# Design review: an antibody Fv against a VOC domain-containing protein

Target, a VOC domain-containing protein: MLKLKRIDNMDIVTRDVGRLVDFYHGILGLDFFLPYAPGQSWAAIDLGNLTLYVLKTELGQPAPRRAATGAQNPPGLDSIAFEVEDLDEAMAALEGKVEWVAAQIGTWRHASGTHYRFRAFYDPDGNKLFVTEPHKVPVA

Starting Fv, numbered sequentially along each chain: VH: QVQLQESGPELVKPGASVKISCKASGYTFIRNLMSWVKQSNGKSLEWIGIILENYGLTNYNQKFKGKATLTVDQASSTAYMQLNSLTSEDSAVYYCVRYGNVPRKSDYWGQGTTLTVSS VL: DIVLTQSPSSIYASLGERVTLTCKASQDLNKRVNWFQQKPGKSPKTLIYRSSNLADGVPSRFSGGGSGQDYSLTISSLEFEDIGIYYCLQYAKAPMTFGGGTRLEIK

A model of the two together, with the target as the first chain:
Amino acid sequence: MLKLKRIDNMDIVTRDVGRLVDFYHGILGLDFFLPYAPGQSWAAIDLGNLTLYVLKTELGQPAPRRAATGAQNPPGLDSIAFEVEDLDEAMAALEGKVEWVAAQIGTWRHASGTHYRFRAFYDPDGNKLFVTEPHKVPVA
Amino acid sequence: QVQLQESGPELVKPGASVKISCKASGYTFIRNLMSWVKQSNGKSLEWIGIILENYGLTNYNQKFKGKATLTVDQASSTAYMQLNSLTSEDSAVYYCVRYGNVPRKSDYWGQGTTLTVSS
Amino acid sequence: DIVLTQSPSSIYASLGERVTLTCKASQDLNKRVNWFQQKPGKSPKTLIYRSSNLADGVPSRFSGGGSGQDYSLTISSLEFEDIGIYYCLQYAKAPMTFGGGTRLEIK
Repeated sequence: MLKLKRIDNMDIVTRDVGRLVDFYHGILGLDFFLPYAPGQSWAAIDLGNLTLYVLKTELGQPAPRRAATGAQNPPGLDSIAFEVEDLDEAMAALEGKVEWVAAQIGTWRHASGTHYRFRAFYDPDGNKLFVTEPHKVPVA
Repeated sequence: QVQLQESGPELVKPGASVKISCKASGYTFIRNLMSWVKQSNGKSLEWIGIILENYGLTNYNQKFKGKATLTVDQASSTAYMQLNSLTSEDSAVYYCVRYGNVPRKSDYWGQGTTLTVSS
Repeated sequence: DIVLTQSPSSIYASLGERVTLTCKASQDLNKRVNWFQQKPGKSPKTLIYRSSNLADGVPSRFSGGGSGQDYSLTISSLEFEDIGIYYCLQYAKAPMTFGGGTRLEIK
């Protein structure tokens, strides 16, 4: 029987490793899994629960950025969401440093009782990222 | 179970090149991080570089750019390090090192390859 | 490059003695430090990862600590099998660098 344990890592390819490293490490504050120096052809960034590998490619044209609504995007993985403790603090830290997908915070209520506040923004290659603040509402 | 078997000792003349191999056994990795380390005088350790094996992408310590070239043959699960323009300062033991998936928690070291550069 | 200075360069200690090795960095490492043991004639082996975490299969008499620029490795009760050279390694900034090593001998 197949037993998947967890997502071990993810790869993102880019024409400019340094630019993505400046974003994920420099702006988002994520640590390196392995140390990086400018000019190197790949980086390994620690997302806490998995490793993001940022890999140089010499091929392809830039993909169109992901639209706000997933239904408007071509088939494929659409976004990565980062959980944060406090969405307002996260947005304040990112203000002026990222391009937001939408001007306003979104909200979403899962049937399990989890209530999410969230906001989406782009990485330098137009990949869609979220900061999301989950709440579990206890029964009073 | 991962095991790393390096090629045997080398005695070479100054100015030559050498290619040290590191064969992984126990399974084929889809994603492998293979590093190389130089140990001089039985003590001094220096990191040479690292290769992301499934892509053949390398990151080098600047001190070893031009001296070392890292490659991989995925079909045989073998990593290689070529050392060029050898001098007596290149005489050392060279280790291949495979990293685990958790940050540096489990590293697997080869047995070491002794390189002697002698005129 | 980040310089790691290990002290002392050599230790001569008795069985059962508590020994402490230090590793001082030229910059803040944010606990991105590993400790390795190299027994005579063997390849290095990871003892401690990320400053204070004991690697699998390593006896509990080994412990690590520190933060910022100052890190240490402690052996609570020295045994014959602990003879060898101990290295710290930083992986906070490329290139990764090793300390010069501390040689541990039994009296």

Every structure and binding effect described here was predicted by computation, not measured.

## The heavy-chain loops, from target Trp42 to Asp8

Trial 1 made the heavy-chain replacements I50Q and N59I. Both original residues lay against target Trp42, and Asn59 also touched Gln40 and hydrogen-bonded to the backbone of Ser41 and Trp42. The result was a large predicted loss. No reliable pose emerged, so disruption around the tryptophan is only a plausible explanation.

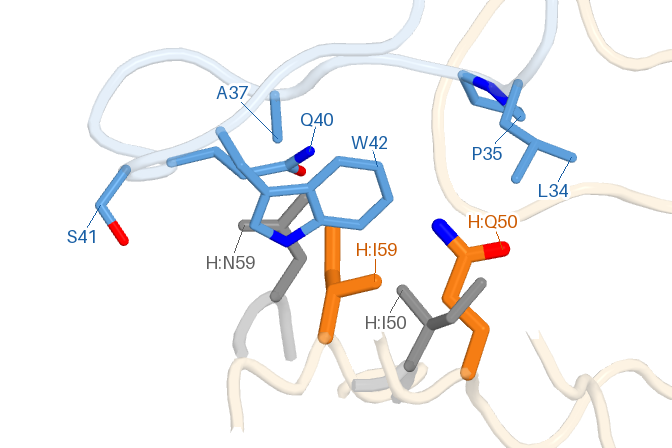
Heavy-chain I50Q and N59I near target Gln40, Ser41 and Trp42, with old side chains gray, new ones orange and target residues blue. Dashes in these pictures mark polar contacts in a single prediction; the text goes by what most predictions agree on, which may be fewer bonds.

Trial 2 combined heavy-chain R31A and L33H. Arg31 had a salt bridge to target Asp11, a hydrogen bond to Asn9 and contact with Tyr53; Leu33 touched Trp42. The prediction was essentially unchanged, and the starting design remained the parent. Ala31 made no lasting contact, while His33 met target Phe33 and Leu34. Either the salt bridge was dispensable or new contacts offset its removal.

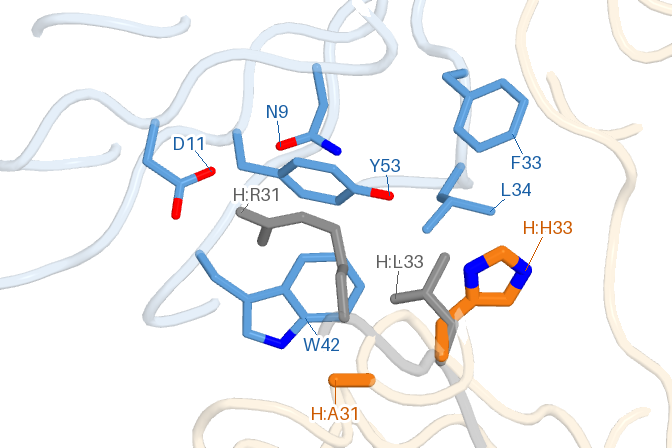
Heavy-chain R31A and L33H with target Asp11, Phe33, Leu34 and Trp42.

Trial 3 introduced heavy-chain N101I and V102R in CDR-H3. Asn101 had grazed target Arg6, Asp8 and Phe33, and Val102 only Phe33. The pair came out ahead in the prediction and became the parent. Ile101 scarcely reached target Asp8, and Arg102 sat near the similarly charged Arg6, so these contacts did not explain the gain.

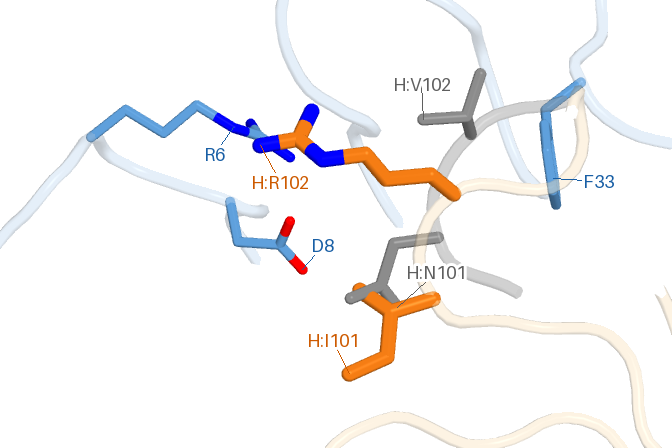
Heavy-chain N101I and V102R beside target Arg6, Asp8 and Phe33.

Trial 4 tested heavy-chain R31Y, L33V and I101R. Arg31 had engaged target Asn9, Asp11 and Tyr53, Leu33 rested on Trp42, and Ile101 brushed Asp8. A large predicted loss followed. Tyr31 held no stable contact and Val33 only skimmed target Leu34, while Arg101 took over the Asp11 salt bridge and Tyr53 contact. Supplying these from another loop was apparently not enough.

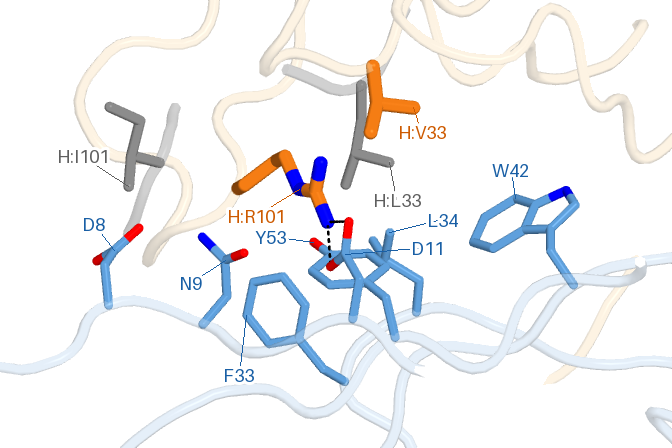
Heavy-chain L33V and I101R among target Asp11, Leu34, Trp42 and Tyr53.

Trial 5 paired heavy-chain R31H, at the arginine bridging to target Asp11, with R102P, at the arginine near target Arg6. It fell behind the parent in the prediction. His31 still hydrogen-bonded to target Asn9 and Asp11, but Pro102 had no steady partner. Losing positive charge near the aspartates or constraining CDR-H3 with proline could each have contributed.

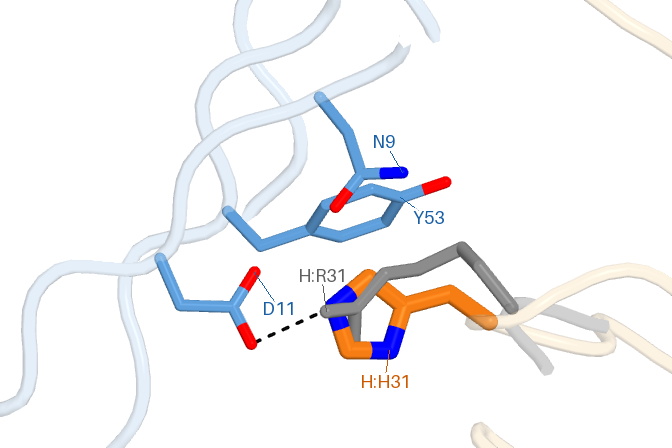
Heavy-chain R31H with target Asn9, Asp11 and Tyr53.

## CDR-H2 and CDR-L3 along target Leu34 to Trp42

Trial 6 made heavy-chain L52F and L57T. Leu52 had contacted target Trp42 and Tyr53; Leu57 touched Trp42 and Leu55, and its backbone hydrogen-bonded to Trp42. The design came out far behind in the prediction, without a dependable pose. Phenylalanine may have crowded the target's aromatic rings, or branched threonine may have disturbed the loop.

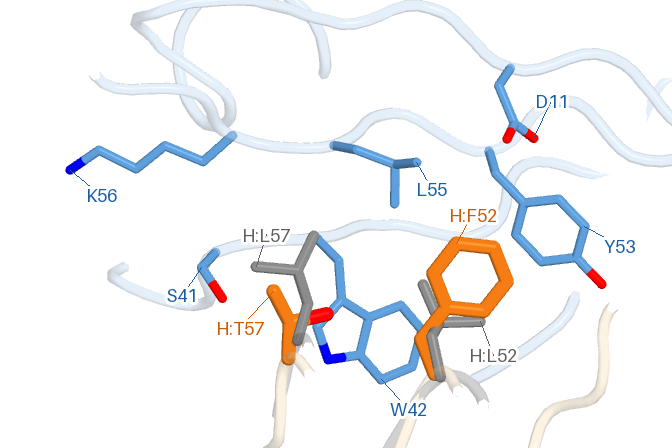
Heavy-chain L52F and L57T near target Trp42, Tyr53 and Leu55.

Trial 7 brought together heavy-chain T58A and Y99W with light-chain A92N. Thr58 had a backbone hydrogen bond to target Ser41, Tyr99 had no consistent contact in this parent, and Ala92 grazed Pro35. This gave a predicted gain, and all three were carried forward. Ala58 kept the backbone bond, Asn92 stayed peripheral, and Trp99 settled against target Leu34. Heavy-chain Asn59 gained a hydrogen bond to target Ser41, and light-chain Arg32 one to the Phe32 backbone. The larger ring and added bonds may have helped, but no replacement was tested alone.

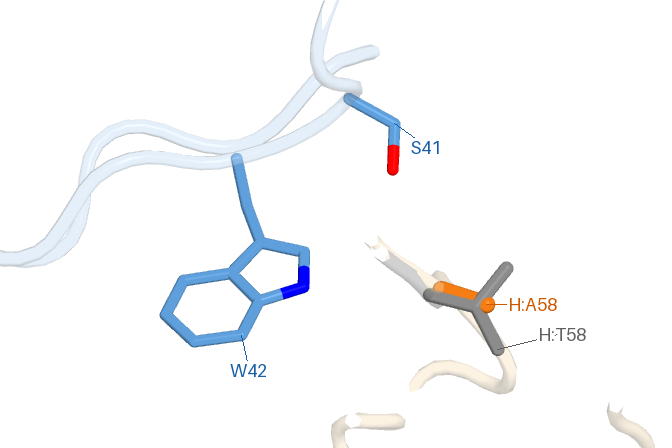
Heavy-chain T58A beside target Ser41 and Trp42.

Trial 8 tried heavy-chain L57H and N59I. The Leu57 side chain had touched target Leu55, while Asn59 formed several hydrogen bonds with Ser41 and Trp42. The outcome was a predicted loss. His57 bonded to target Ser41, but Ile59 offered only packing against Gln40 and Trp42, and the backbone bonds from heavy-chain Ala58 and Tyr60 disappeared. Isoleucine cannot reproduce an amide's hydrogen bonds, a likely cost here and in trial 1.

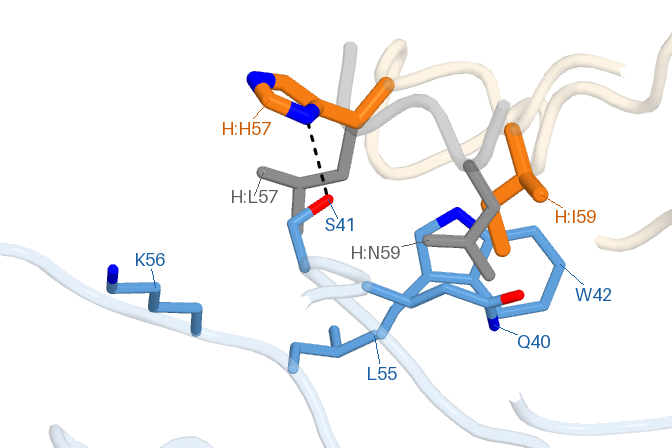
Heavy-chain L57H and N59I with target Gln40, Ser41, Trp42 and Leu55.

Trial 9 replaced two aromatics through heavy-chain W99V and light-chain Y91Q; they had rested on target Leu34 and Pro35, respectively. The design finished level in the prediction and was not adopted. Val99 lost its hold, and Gln91 only brushed those two target residues. Neither ring appeared essential, which cautions against crediting Trp99 for trial 7.

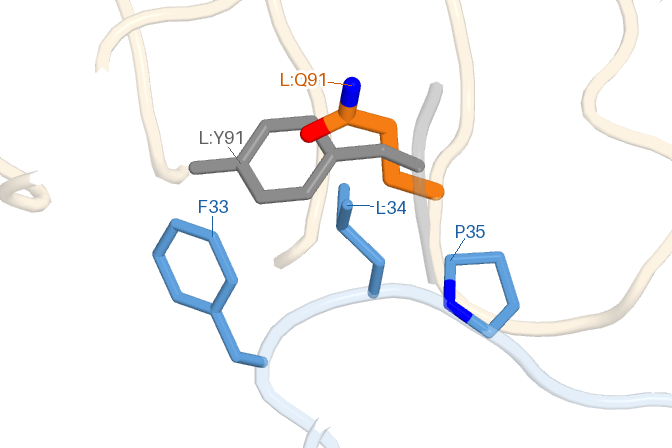
Light-chain Y91Q near target Phe33, Leu34 and Pro35.

Trial 10 combined heavy-chain Y55K with light-chain A94Y. Tyr55 had hydrogen-bonded to target Asp11 and touched Leu55, while Ala94 fitted against Pro35, Tyr36 and Ala37. The prediction put this design behind the parent. Lys55 formed a salt bridge with target Asp11 and Tyr94 bonded to the Pro35 backbone, yet heavy-chain Trp99 and light-chain Tyr91 lost their packing. The bulky Tyr94 may have shifted the fit, or lysine may have been a poor substitute for a ring.

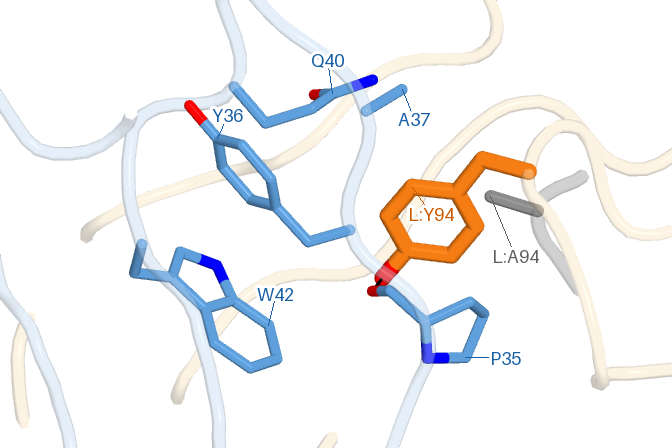
Light-chain A94Y beside target Pro35, Tyr36, Ala37 and Gln40.

Trial 11 made heavy-chain N59F and R104Q with light-chain Y91I. Asn59 had bonded to target Ser41 and Trp42, Arg104 had no regular partner, and Tyr91 touched Pro35. The predicted loss was large. Ile91 kept the proline contact and Gln104 remained unengaged, whereas Phe59 lay against target Ala37 and Gln40 without hydrogen bonds. The neighboring heavy-chain backbone bonds vanished again, making removal of Asn59 the likeliest cause.

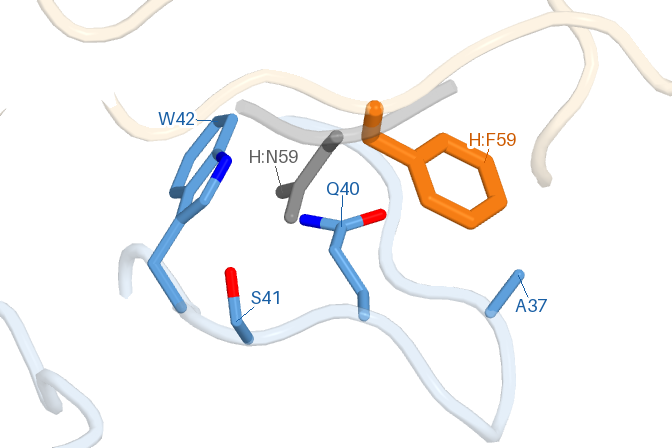
Heavy-chain N59F with target Ala37, Gln40, Ser41 and Trp42.

Trial 12 introduced heavy-chain R31P, L33Y and L57F. Arg31 had contacted target Asp11 and Tyr53, Leu33 touched Leu34 and Trp42, and Leu57 met Leu55 and bonded to Trp42. The design dropped far behind in the prediction. Pro31 made no lasting contact, Tyr33 lay on target Phe33 and Leu34, and Phe57 covered Trp42 and Leu55. Backbone bonds from heavy-chain positions 57, 58 and 60 were all lost, suggesting that CDR-H2 had been displaced.

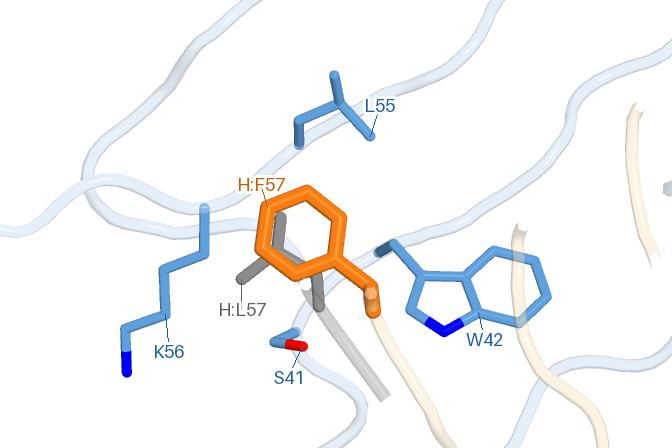
Heavy-chain L57F near target Ser41, Trp42 and Leu55.

## The charged edges and the aromatic faces of target Trp42 and Phe33

Trial 13 paired heavy-chain L57K and R102G. Leu57 had leaned on target Leu55; Arg102, still near Arg6, now bridged to Asp8 and touched Phe33. Predicted binding hardly moved, and the parent was kept. Lys57 retained the backbone bond to target Trp42, while Gly102 only grazed Phe33. Heavy-chain Tyr55 traded its bond to target Asp11 for contacts with Trp42 and the Lys56 backbone, which perhaps compensated.

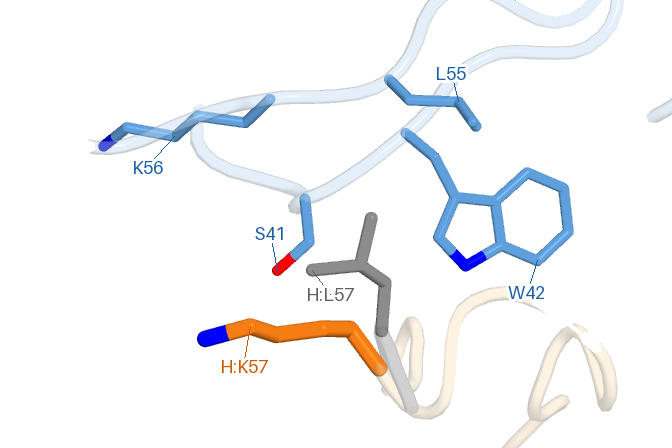
Heavy-chain L57K with target Trp42, Leu55 and Lys56.

Trial 14 tested heavy-chain Y55L and R104H with light-chain R32F. Tyr55 had bonded to target Asp11, Arg104 was unengaged, and Arg32 had a salt bridge to Asp31 and a bond to the Phe32 backbone. A predicted loss resulted. The new leucine still touched target Leu55, the histidine found no partner, and the phenylalanine scarcely reached the target. Removing polar partners from two target aspartates may account for the loss.

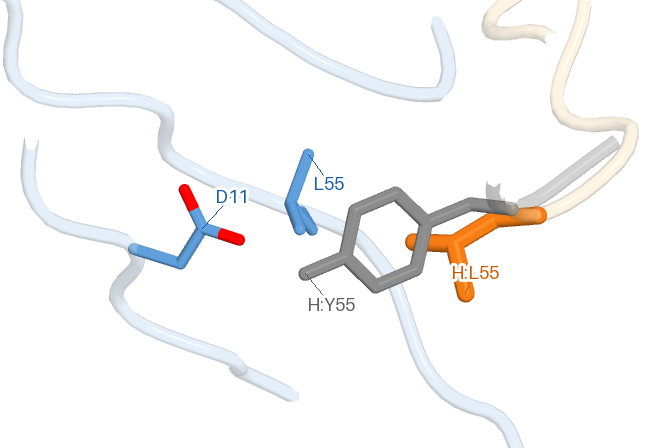
Heavy-chain Y55L beside target Asp11 and Leu55.

Trial 15 made heavy-chain I50Y and light-chain K93L. Ile50 had pressed against target Trp42, and Lys93 had skimmed Pro35. The pair came out behind in the prediction. Leu93 stayed marginal, while Tyr50 kept the tryptophan contact and added a bond to the target's Pro35 backbone. These contacts did not explain the loss, although tyrosine may have been too large for the site.

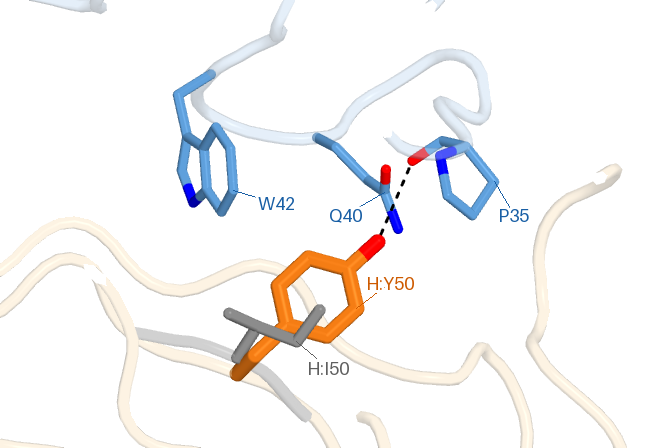
Heavy-chain I50Y with target Pro35, Gln40 and Trp42.

Trial 16 combined heavy-chain I50N, A58L and R102K. Ile50 had touched target Trp42, Ala58 bonded to Ser41, and Arg102 engaged Asp8 and Phe33. This produced a large predicted loss. Leu58 kept its backbone bond, but Asn50 and Lys102 barely reached the target, and heavy-chain Asn59 and Tyr60 lost hydrogen bonds. Since glycine had been tolerated at 102, poorer packing at 50 or extra bulk at 58 seemed more likely responsible.

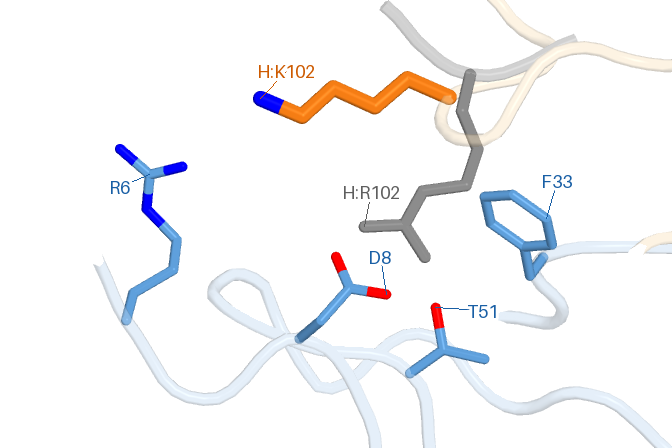
Heavy-chain R102K near target Arg6, Asp8 and Phe33.

Trial 17 made heavy-chain G100T and R104P, at two positions without stable target contacts. The design came out ahead in the prediction and replaced the parent. Thr100 remained unengaged, but Pro104 rested on target Phe33, and heavy-chain Ile101 now nestled against Phe33, Leu34 and Ala44. Both replacements restrict backbone freedom, so they may have shaped CDR-H3 to suit this nonpolar patch, outweighing the light-chain contacts lost at Arg32 and Tyr91.

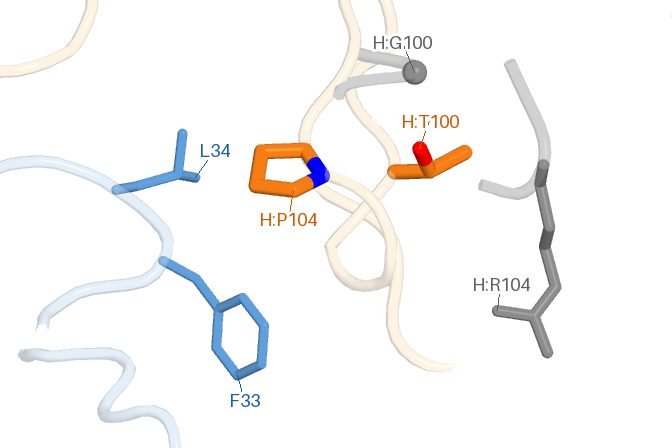
Heavy-chain G100T and R104P near target Phe33 and Leu34, with the old binder overlaid on the new pose.

## The whole interface

The best design came from trial 17 and stood far ahead of the start in the prediction. It carried heavy-chain T58A, Y99W, G100T, N101I, V102R and R104P, plus light-chain A92N.

Final Fv: VH: QVQLQESGPELVKPGASVKISCKASGYTFIRNLMSWVKQSNGKSLEWIGIILENYGLANYNQKFKGKATLTVDQASSTAYMQLNSLTSEDSAVYYCVRWTIRPPKSDYWGQGTTLTVSS VL: DIVLTQSPSSIYASLGERVTLTCKASQDLNKRVNWFQQKPGKSPKTLIYRSSNLADGVPSRFSGGGSGQDYSLTISSLEFEDIGIYYCLQYNKAPMTFGGGTRLEIK

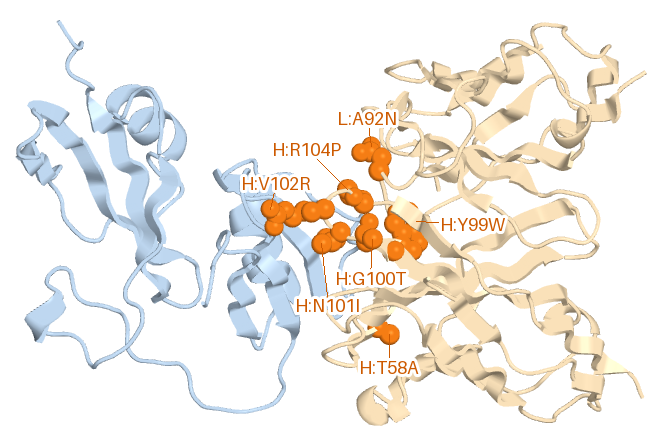
The final complex, with the target pale blue, the binder pale orange and side chains that differ from the start as orange spheres.

The predictions favored a conserved CDR-H2 around target Trp42: medium-sized aliphatic side chains at heavy-chain 50 and 52, asparagine at 59, and backbone hydrogen bonds to target Gln40 through Trp42. They also favored nonpolar cover for target Phe33 and Leu34, supplied by heavy-chain Ile101 and Pro104. At the edges, the preferred design offered heavy-chain Tyr55 to target Asp11, heavy-chain Arg102 to Asp8 and light-chain Arg32 to Asp31, with a small light-chain Ala94 against Pro35.

Replacements always came in groups, so preferences at single positions remain inferences. Heavy-chain 31, 33, 57, 99 and 102 and light-chain 91 tolerated some changes. The predictions argued against polar or aromatic residues at heavy-chain 50, hydrophobic ones at 59, and adding a salt bridge or ring at the expense of the fit around target Trp42.